# Shaping a nanobody against Kribbella SMI1

An arginine stands out at this site on the cell wall assembly regulator SMI1 from Kribbella, sitting in a loop with acidic neighbours beside a largely hydrophobic helical surface. The binder was a nanobody of 125 residues, numbered sequentially along the chain, as is the target. All structures and binding outcomes here were computed, and none was measured.

Target sequence: MMDLNSFLVAYRSWLRGIVPGLDGAFRGPAEDAALDRYEDAVGAELPGELGQLWRIHDGEAGPEPSGGTIGGLVFLGVERSLSEWAMWSSIRAETSDADLQALSTFSESVPAEAVQSEYSAAGWLPILKESMEANYLGPDLAPGPGGVPGQVINFGRDEDRKVVISRSMSDLLGFLTSEAERGEFVVSSVHPGGQPVLAHRRGRLISVLCDLAESRGPLA

Starting nanobody: QVQLQESGGGLVQAGGSLRLSCAASGHTLILKTMGWFRQAPGKEREFVGAIHGSGTSTSYADSVKDRFTISRDNAKNTVYLEMNNLKPEDTAVYYCAAGFSRYGFARDEEEYQYWGQGTQVTVSS

Predicted complex (target, then binder):
Amino acid sequence: MMDLNSFLVAYRSWLRGIVPGLDGAFRGPAEDAALDRYEDAVGAELPGELGQLWRIHDGEAGPEPSGGTIGGLVFLGVERSLSEWAMWSSIRAETSDADLQALSTFSESVPAEAVQSEYSAAGWLPILKESMEANYLGPDLAPGPGGVPGQVINFGRDEDRKVVISRSMSDLLGFLTSEAERGEFVVSSVHPGGQPVLAHRRGRLISVLCDLAESRGPLA
Amino acid sequence: QVQLQESGGGLVQAGGSLRLSCAASGHTLILKTMGWFRQAPGKEREFVGAIHGSGTSTSYADSVKDRFTISRDNAKNTVYLEMNNLKPEDTAVYYCAAGFSRYGFARDEEEYQYWGQGTQVTVSS
Repeated sequence: MMDLNSFLVAYRSWLRGIVPGLDGAFRGPAEDAALDRYEDAVGAELPGELGQLWRIHDGEAGPEPSGGTIGGLVFLGVERSLSEWAMWSSIRAETSDADLQALSTFSESVPAEAVQSEYSAAGWLPILKESMEANYLGPDLAPGPGGVPGQVINFGRDEDRKVVISRSMSDLLGFLTSEAERGEFVVSSVHPGGQPVLAHRRGRLISVLCDLAESRGPLA
Repeated sequence: QVQLQESGGGLVQAGGSLRLSCAASGHTLILKTMGWFRQAPGKEREFVGAIHGSGTSTSYADSVKDRFTISRDNAKNTVYLEMNNLKPEDTAVYYCAAGFSRYGFARDEEEYQYWGQGTQVTVSS
């Protein structure tokens, strides 16, 4: 059985052959103190494999726009993930209950009742982000009755239809490594200044993953 | 708090053009649809057009179709109404509005949670 480190080594080996500059953006390990601060801020223990992931790489370096080290998505380190989480916490705190409820009426869960019917929830941890957007993949710490804590879902500004994409971040990374090895990612140059961008050949990665998980069940 | 501020109104001769702007501030990520309404003296406020999502889906009232164009600059959180071939009938106070639904083409005022104060457009013959 491959562990998180093995998946990342394999993925980065592939990435180095395709976009060496993007491979160089992976940061070193997060410190235990940073993980402790994250848990204190969000008010929950991290899923064990998320802590393992960040102790291997504390996200990717550099500002957005980014080519996105993980399948074209920005890999958020501890501080950047917390910053995104805090922004959404601020939105929830400063938006009226009536408006939040109205926004939440558009939320859907796939499978049914696996994800809470909320526009935004404190238990959704932003780990992979679309560059220059507010749409994410990450663990769900407080799922609905049909879900499992630590399940990876899509969420954010435009992600009304929430899908259980994988049972864990490890399964997601294993799946993405398999996709990379099958040639499902391509390089394009879409940002100003010609910075290489990694993209899925079938389109928007979050949508592709949602479609696959709806068809096959959680990806691994 | 979300706030909307219109600008760009004024006096213009029939056949002319004018560009209105609507700048959004505050927690603007909750704003999924931006729209324009107008109210002529003595008339009810009416839908002009809307732009949804990331800025590629638009809808317009029949009376302004092909003359008015809505566009969005997400980096500036600003929506524009470009009005061409203006007619005296276009004279009104133009209001920017913002709502939470990205589905459908929200033509009813009730679908919009936030409103600007309006900007006057006067088209002289």

In the starting model, the nanobody's CDR1 reached from the target's Ser90 and Glu94 to that arginine, Arg157, while CDR3 lay along target residues Asp99, Ala102 and Leu103. Each mutant was made from the baseline, the best design up to that point, and compared with it.

## CDR1 and the hydrophobic patch

The first mutant combined L29I and I30W in CDR1 with S101M in CDR3, and was predicted to hold the target far more weakly. The binder's Leu29 had nestled among target residues Met87, Trp88, Ile91, Ala134 and Arg157, its backbone hydrogen-bonding to Tyr119 and Arg157. Binder Ile30 had rested on the target's Leu103, and Ser101 had grazed its Phe106. The mutant could not be placed reliably, and no single substitution could be blamed.

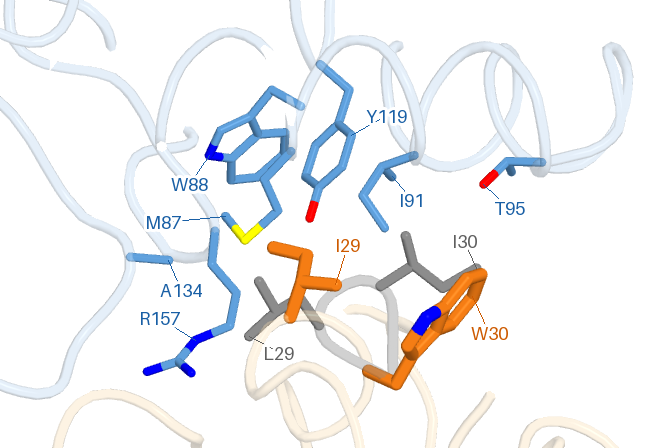
L29I and I30W near target Met87, Trp88, Ile91 and Arg157, with old side chains gray, new ones orange and target residues blue. Here and below, any dashes link polar atoms that lie close in one sampled model; the text follows the consensus of the predictions, so the two can differ.

L29F alone was likely to be very detrimental to binding. The contacts of Leu29 gave way to an uncertain placement. Phenylalanine is also hydrophobic, but its rigid ring was probably too bulky for the space leucine had filled.

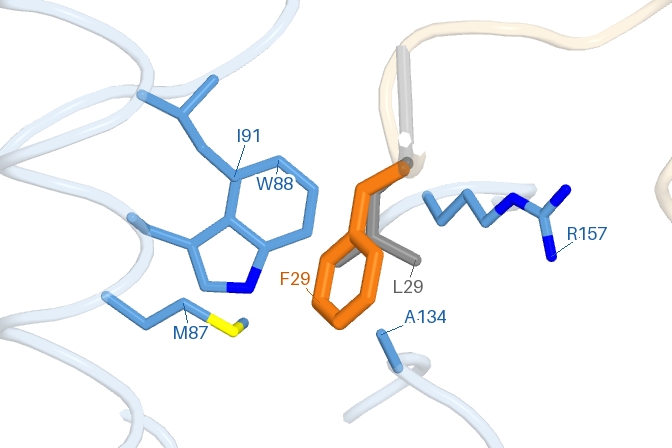
L29F among target Met87, Trp88, Ile91, Ala134 and Arg157.

## Around the target's Asp160

Mutant R102P, in CDR3, gave a predicted gain in affinity. The binder's Arg102 had formed a salt bridge with target Asp160, whereas proline lay against target Phe106. Proline's ring suits an aromatic surface and restricts the backbone, which may have outweighed the lost charge pair. R102P entered the baseline.

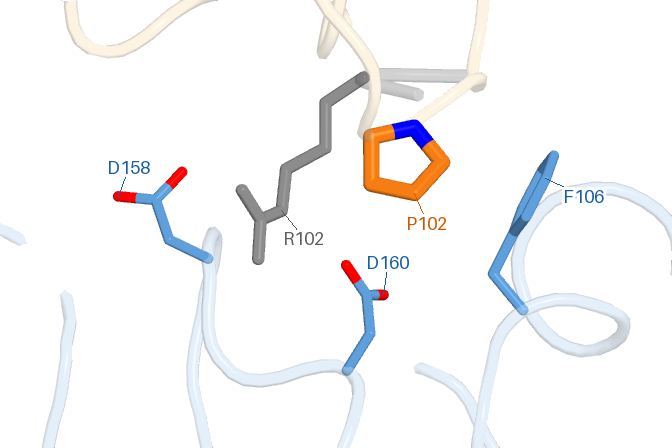
R102P with target Phe106, Asp158 and Asp160.

Together, K32R, P102K and E110S greatly weakened the predicted association. In the binder, Lys32 of CDR1 had paired with target Asp160, Pro102 had covered target Phe106, and Glu110 of CDR3 had made no lasting contact. No dependable binding mode remained to show which change mattered.

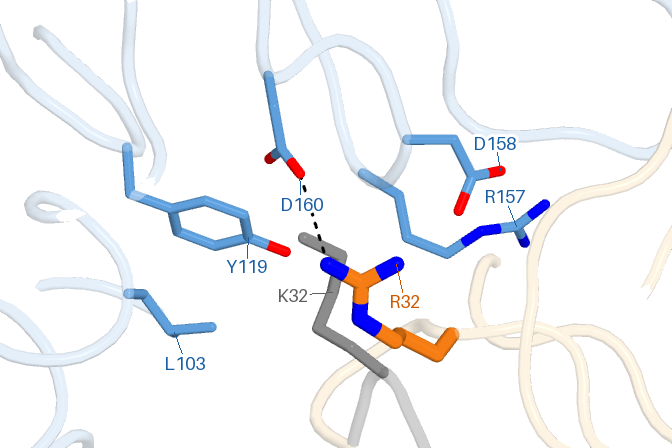
K32R near target Tyr119, Arg157, Asp158 and Asp160.

With K32R alone, the target was expected to be held far more weakly. Arginine kept the positive charge that had drawn Lys32 to target Asp160, yet the model found no convincing arrangement. The substitution was enough to upset this baseline, for reasons the contacts did not reveal.

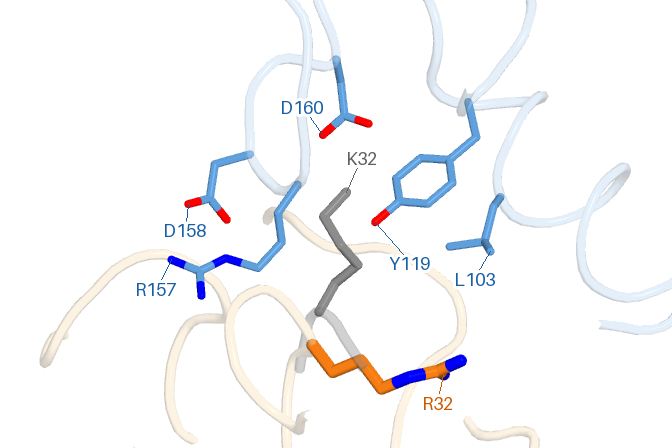
K32R drawn on the baseline's pose, near target Arg157, Asp158 and Asp160.

## CDR3 along the target's Asp99 and Phe106

S101Y with Y114K was likely to harm binding severely. The binder's small Ser101 had only brushed target Phe106, and its Tyr114 had hydrogen-bonded to target Asp99. Lysine could in principle pair with that aspartate, but the mutant had no trustworthy pose. Crowding at position 101 or loss of the ring at 114 might have been responsible.

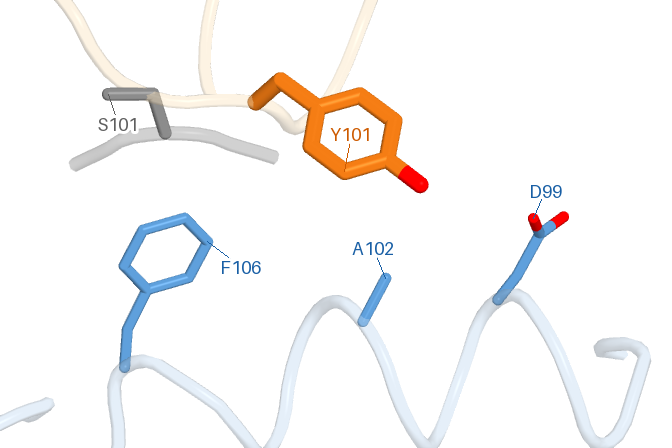
S101Y near target Asp99, Ala102 and Phe106.

Mutant E110S left predicted affinity about level. Neither glutamate nor serine made a steady contact with the target, consistent with a position outside the interface. The baseline kept Glu110.

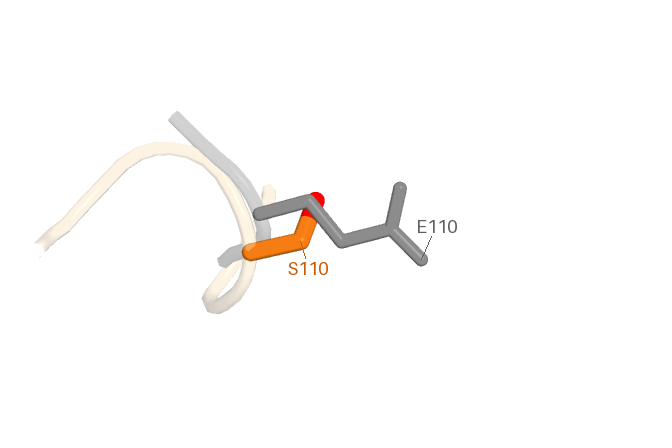
E110S, with no target residue close enough to be drawn.

The CDR3 substitutions F100L, S101D and Y114Q sharply weakened the modelled association. The binder's Phe100 had spread across target Asp99, Ala102 and Leu103. This mutant removed that ring and the ring of Tyr114, while adding a negative charge near an already acidic target surface. Any of these could have caused its failure to settle on the target.

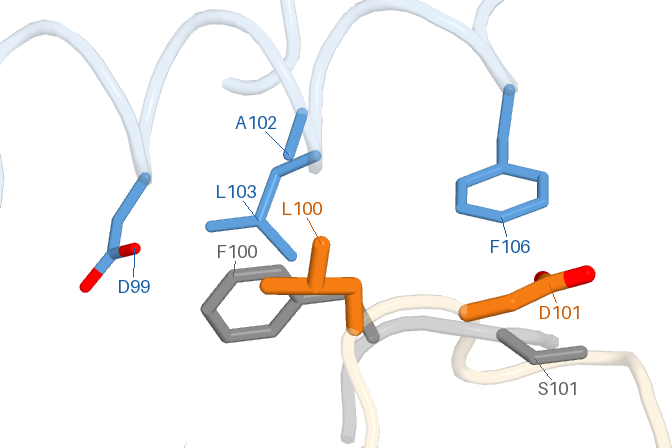
F100L and S101D drawn on the baseline's pose, near target Asp99, Ala102, Leu103 and Phe106.

With K32I, F100Q and Y114F, the predicted hold on the target was much weaker. Isoleucine could not replace the salt bridge to target Asp160, glutamine offered target Leu103 a polar group in place of a ring, and phenylalanine lacked a hydroxyl for target Asp99. The placement became unreliable, and these effects could not be separated.

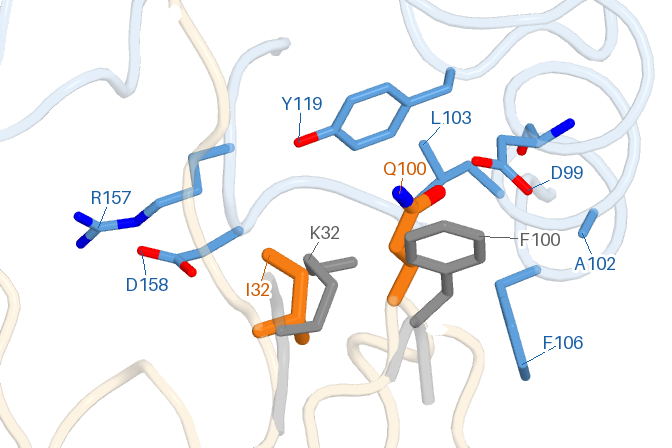
F100Q and K32I drawn on the baseline's pose, near target Asp99, Leu103, Phe106 and Arg157.

## CDR1 and CDR2 beside the target's Arg157

G53L in CDR2 with Y103S in CDR3 was likely to benefit binding. The binder's Gly53 had made no steady contact, and leucine just reached target Arg157. Binder position 103 stayed clear of the target with either side chain. A backbone hydrogen bond between binder Leu29 and target Arg157, present at the start but absent from the intervening baseline, reappeared. The pair may have helped seat CDR1, though neither was tested alone. Both were carried forward.

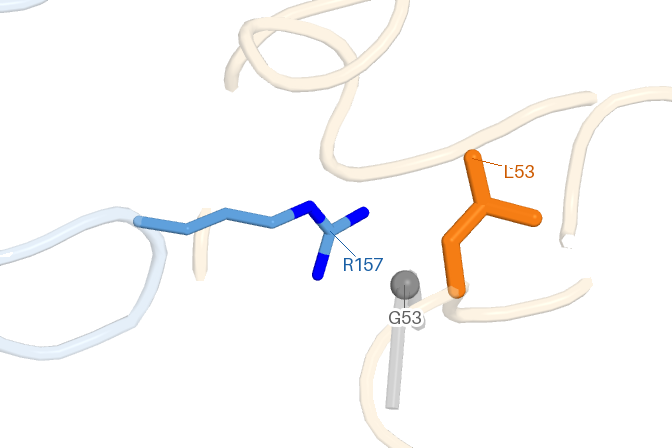
G53L beside target Arg157.

The mutant carrying L29V, L53I and F100I showed a large predicted loss of affinity. Val29 still touched target Trp88, Ile91 and Arg157, but lost Met87, Ala134 and the backbone bond to Arg157. Ile53 no longer reached that arginine, and Ile100 kept target Asp99 and Leu103 but lost Ala102. The binder's Leu31 also lost its backbone bond to Arg157. The new side chains, all branched close to the backbone, apparently filled the interface less well.

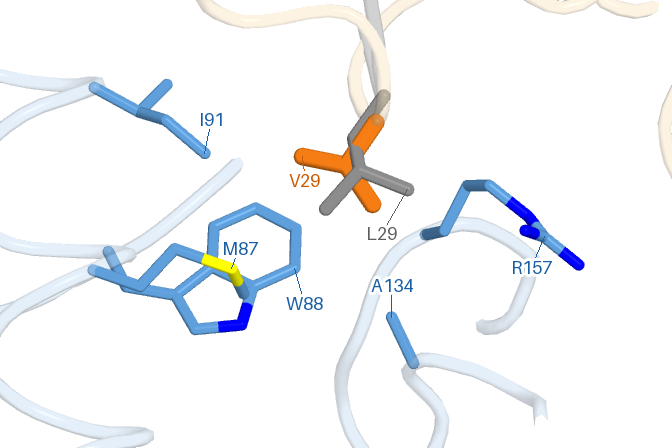
L29V among target Met87, Trp88, Ile91, Ala134 and Arg157.

Relative to the baseline, L31I with F100Y weakened the predicted association. The binder's Tyr100 preserved the packing of phenylalanine and added a hydrogen bond to target Asp99. Its Ile31, however, only skimmed target Arg157, without the backbone bond that Leu31 had made. That loss was a plausible cause, although burying the new hydroxyl could also have carried a cost.

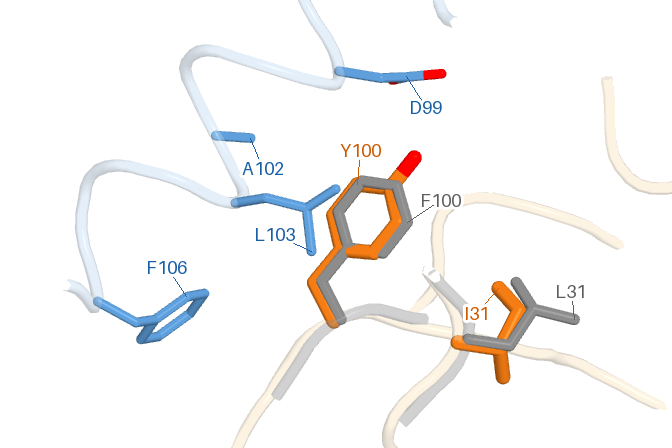
F100Y and L31I, with target Asp99, Ala102, Leu103 and Phe106.

With L31R and L53V, the target was expected to be bound far less tightly. Both binder leucines had met target Arg157, Leu31 through its backbone and Leu53 only lightly. No credible pose emerged. A new positive charge so near the target's arginine may have been repelled, but the shorter valine could have contributed too.

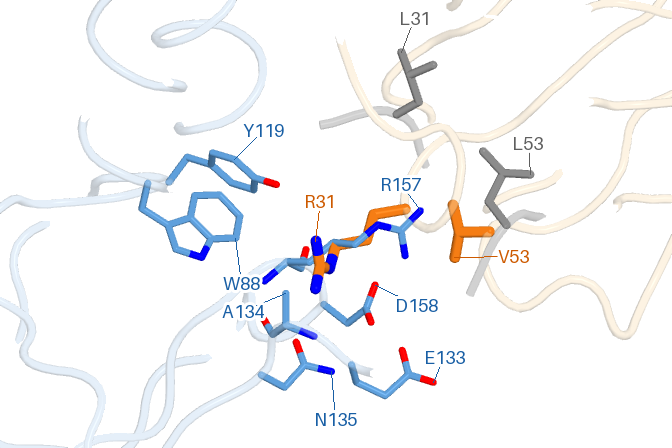
L31R and L53V drawn on the baseline's pose, near target Trp88, Tyr119, Glu133 and Arg157.

## The rim of the interface

E110S, made on this newer baseline, was likely to be roughly neutral for binding. Once again neither side chain engaged the target, and the baseline was unchanged.

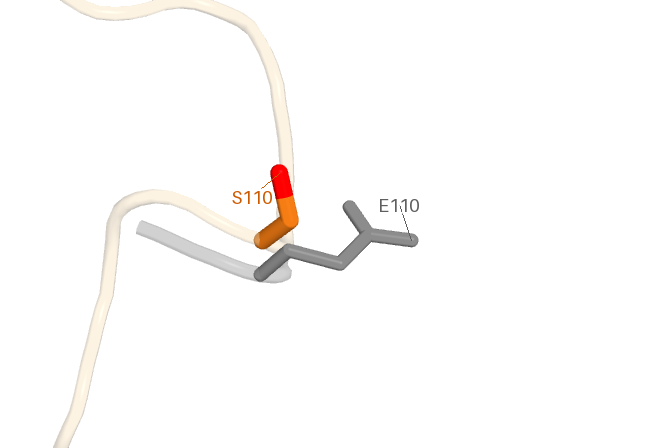
E110S, with no target residue within drawing range.

Mutant Q113L, in CDR3, brought a large predicted drop in affinity. Glutamine and leucine each made only glancing contact with target Asp99. A nonpolar side chain is a poor partner for a carboxylate, but the contacts did not explain so large an effect.

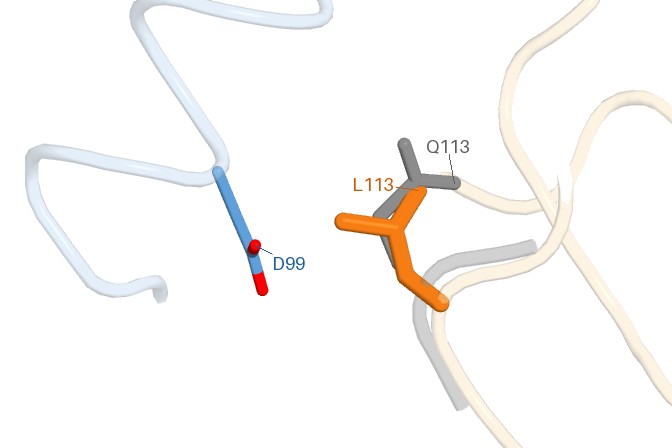
Q113L beside target Asp99.

The combination of K32R, T56G and E110S strengthened the predicted association. In this baseline, binder Lys32 had both a salt bridge to target Asp160 and a hydrogen bond to the backbone of target Arg157, and arginine kept both. Binder positions 56, in CDR2, and 110 made no steady contact before or after, so the contacts left the gain unexplained. K32R had been very damaging earlier, so its effect seemed to depend on the surrounding sequence, perhaps on G53L, Y103S or T56G. All three new substitutions were kept.

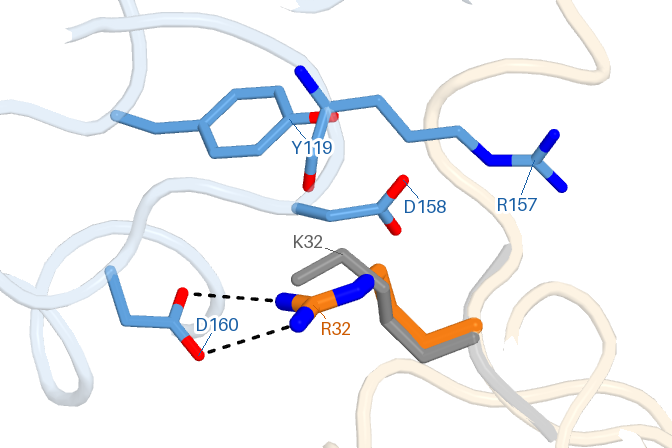
K32R with target Tyr119, Arg157, Asp158 and Asp160.

## The interface as a whole

That last mutant was the best design overall, carrying K32R, G53L, T56G, R102P, Y103S and E110S. It was predicted to bind far better than the starting nanobody, with a confidently modelled interface.

Final nanobody: QVQLQESGGGLVQAGGSLRLSCAASGHTLILRTMGWFRQAPGKEREFVGAIHLSGGSTSYADSVKDRFTISRDNAKNTVYLEMNNLKPEDTAVYYCAAGFSPSGFARDESEYQYWGQGTQVTVSS

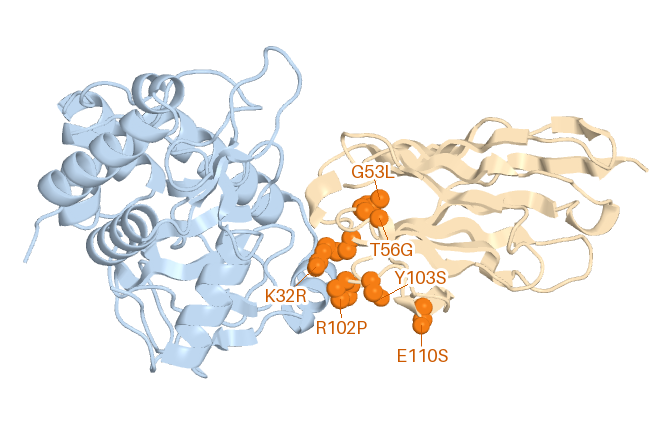
The final complex, with the target pale blue, the binder pale orange and side chains that differ from the start as orange spheres.

The predictions favored a CDR1 fitted closely around the target's Arg157. Binder position 29 did best as leucine, filling the patch at target Met87, Trp88, Ile91 and Ala134, and the backbones of Leu29 and Leu31 bonded to the arginine. Position 32 favored a positive side chain facing target Asp160, with arginine succeeding only in the later setting. Binder His27 bonded to target Glu94, Ser54 to Asp158 and Lys76 to Glu133, though none of these was varied.

In CDR3, the models favored phenylalanine at 100 over target Ala102 and Leu103, proline at 102 against target Phe106, and tyrosine at 114 bonded to target Asp99. They argued against an aromatic ring at binder position 29 and leucine in place of Gln113. With less certainty, because the substitutions came in groups, they also disfavored isoleucine or valine at 29, replacing Leu31, enlarging or charging Ser101, and removing the rings at 100 and 114.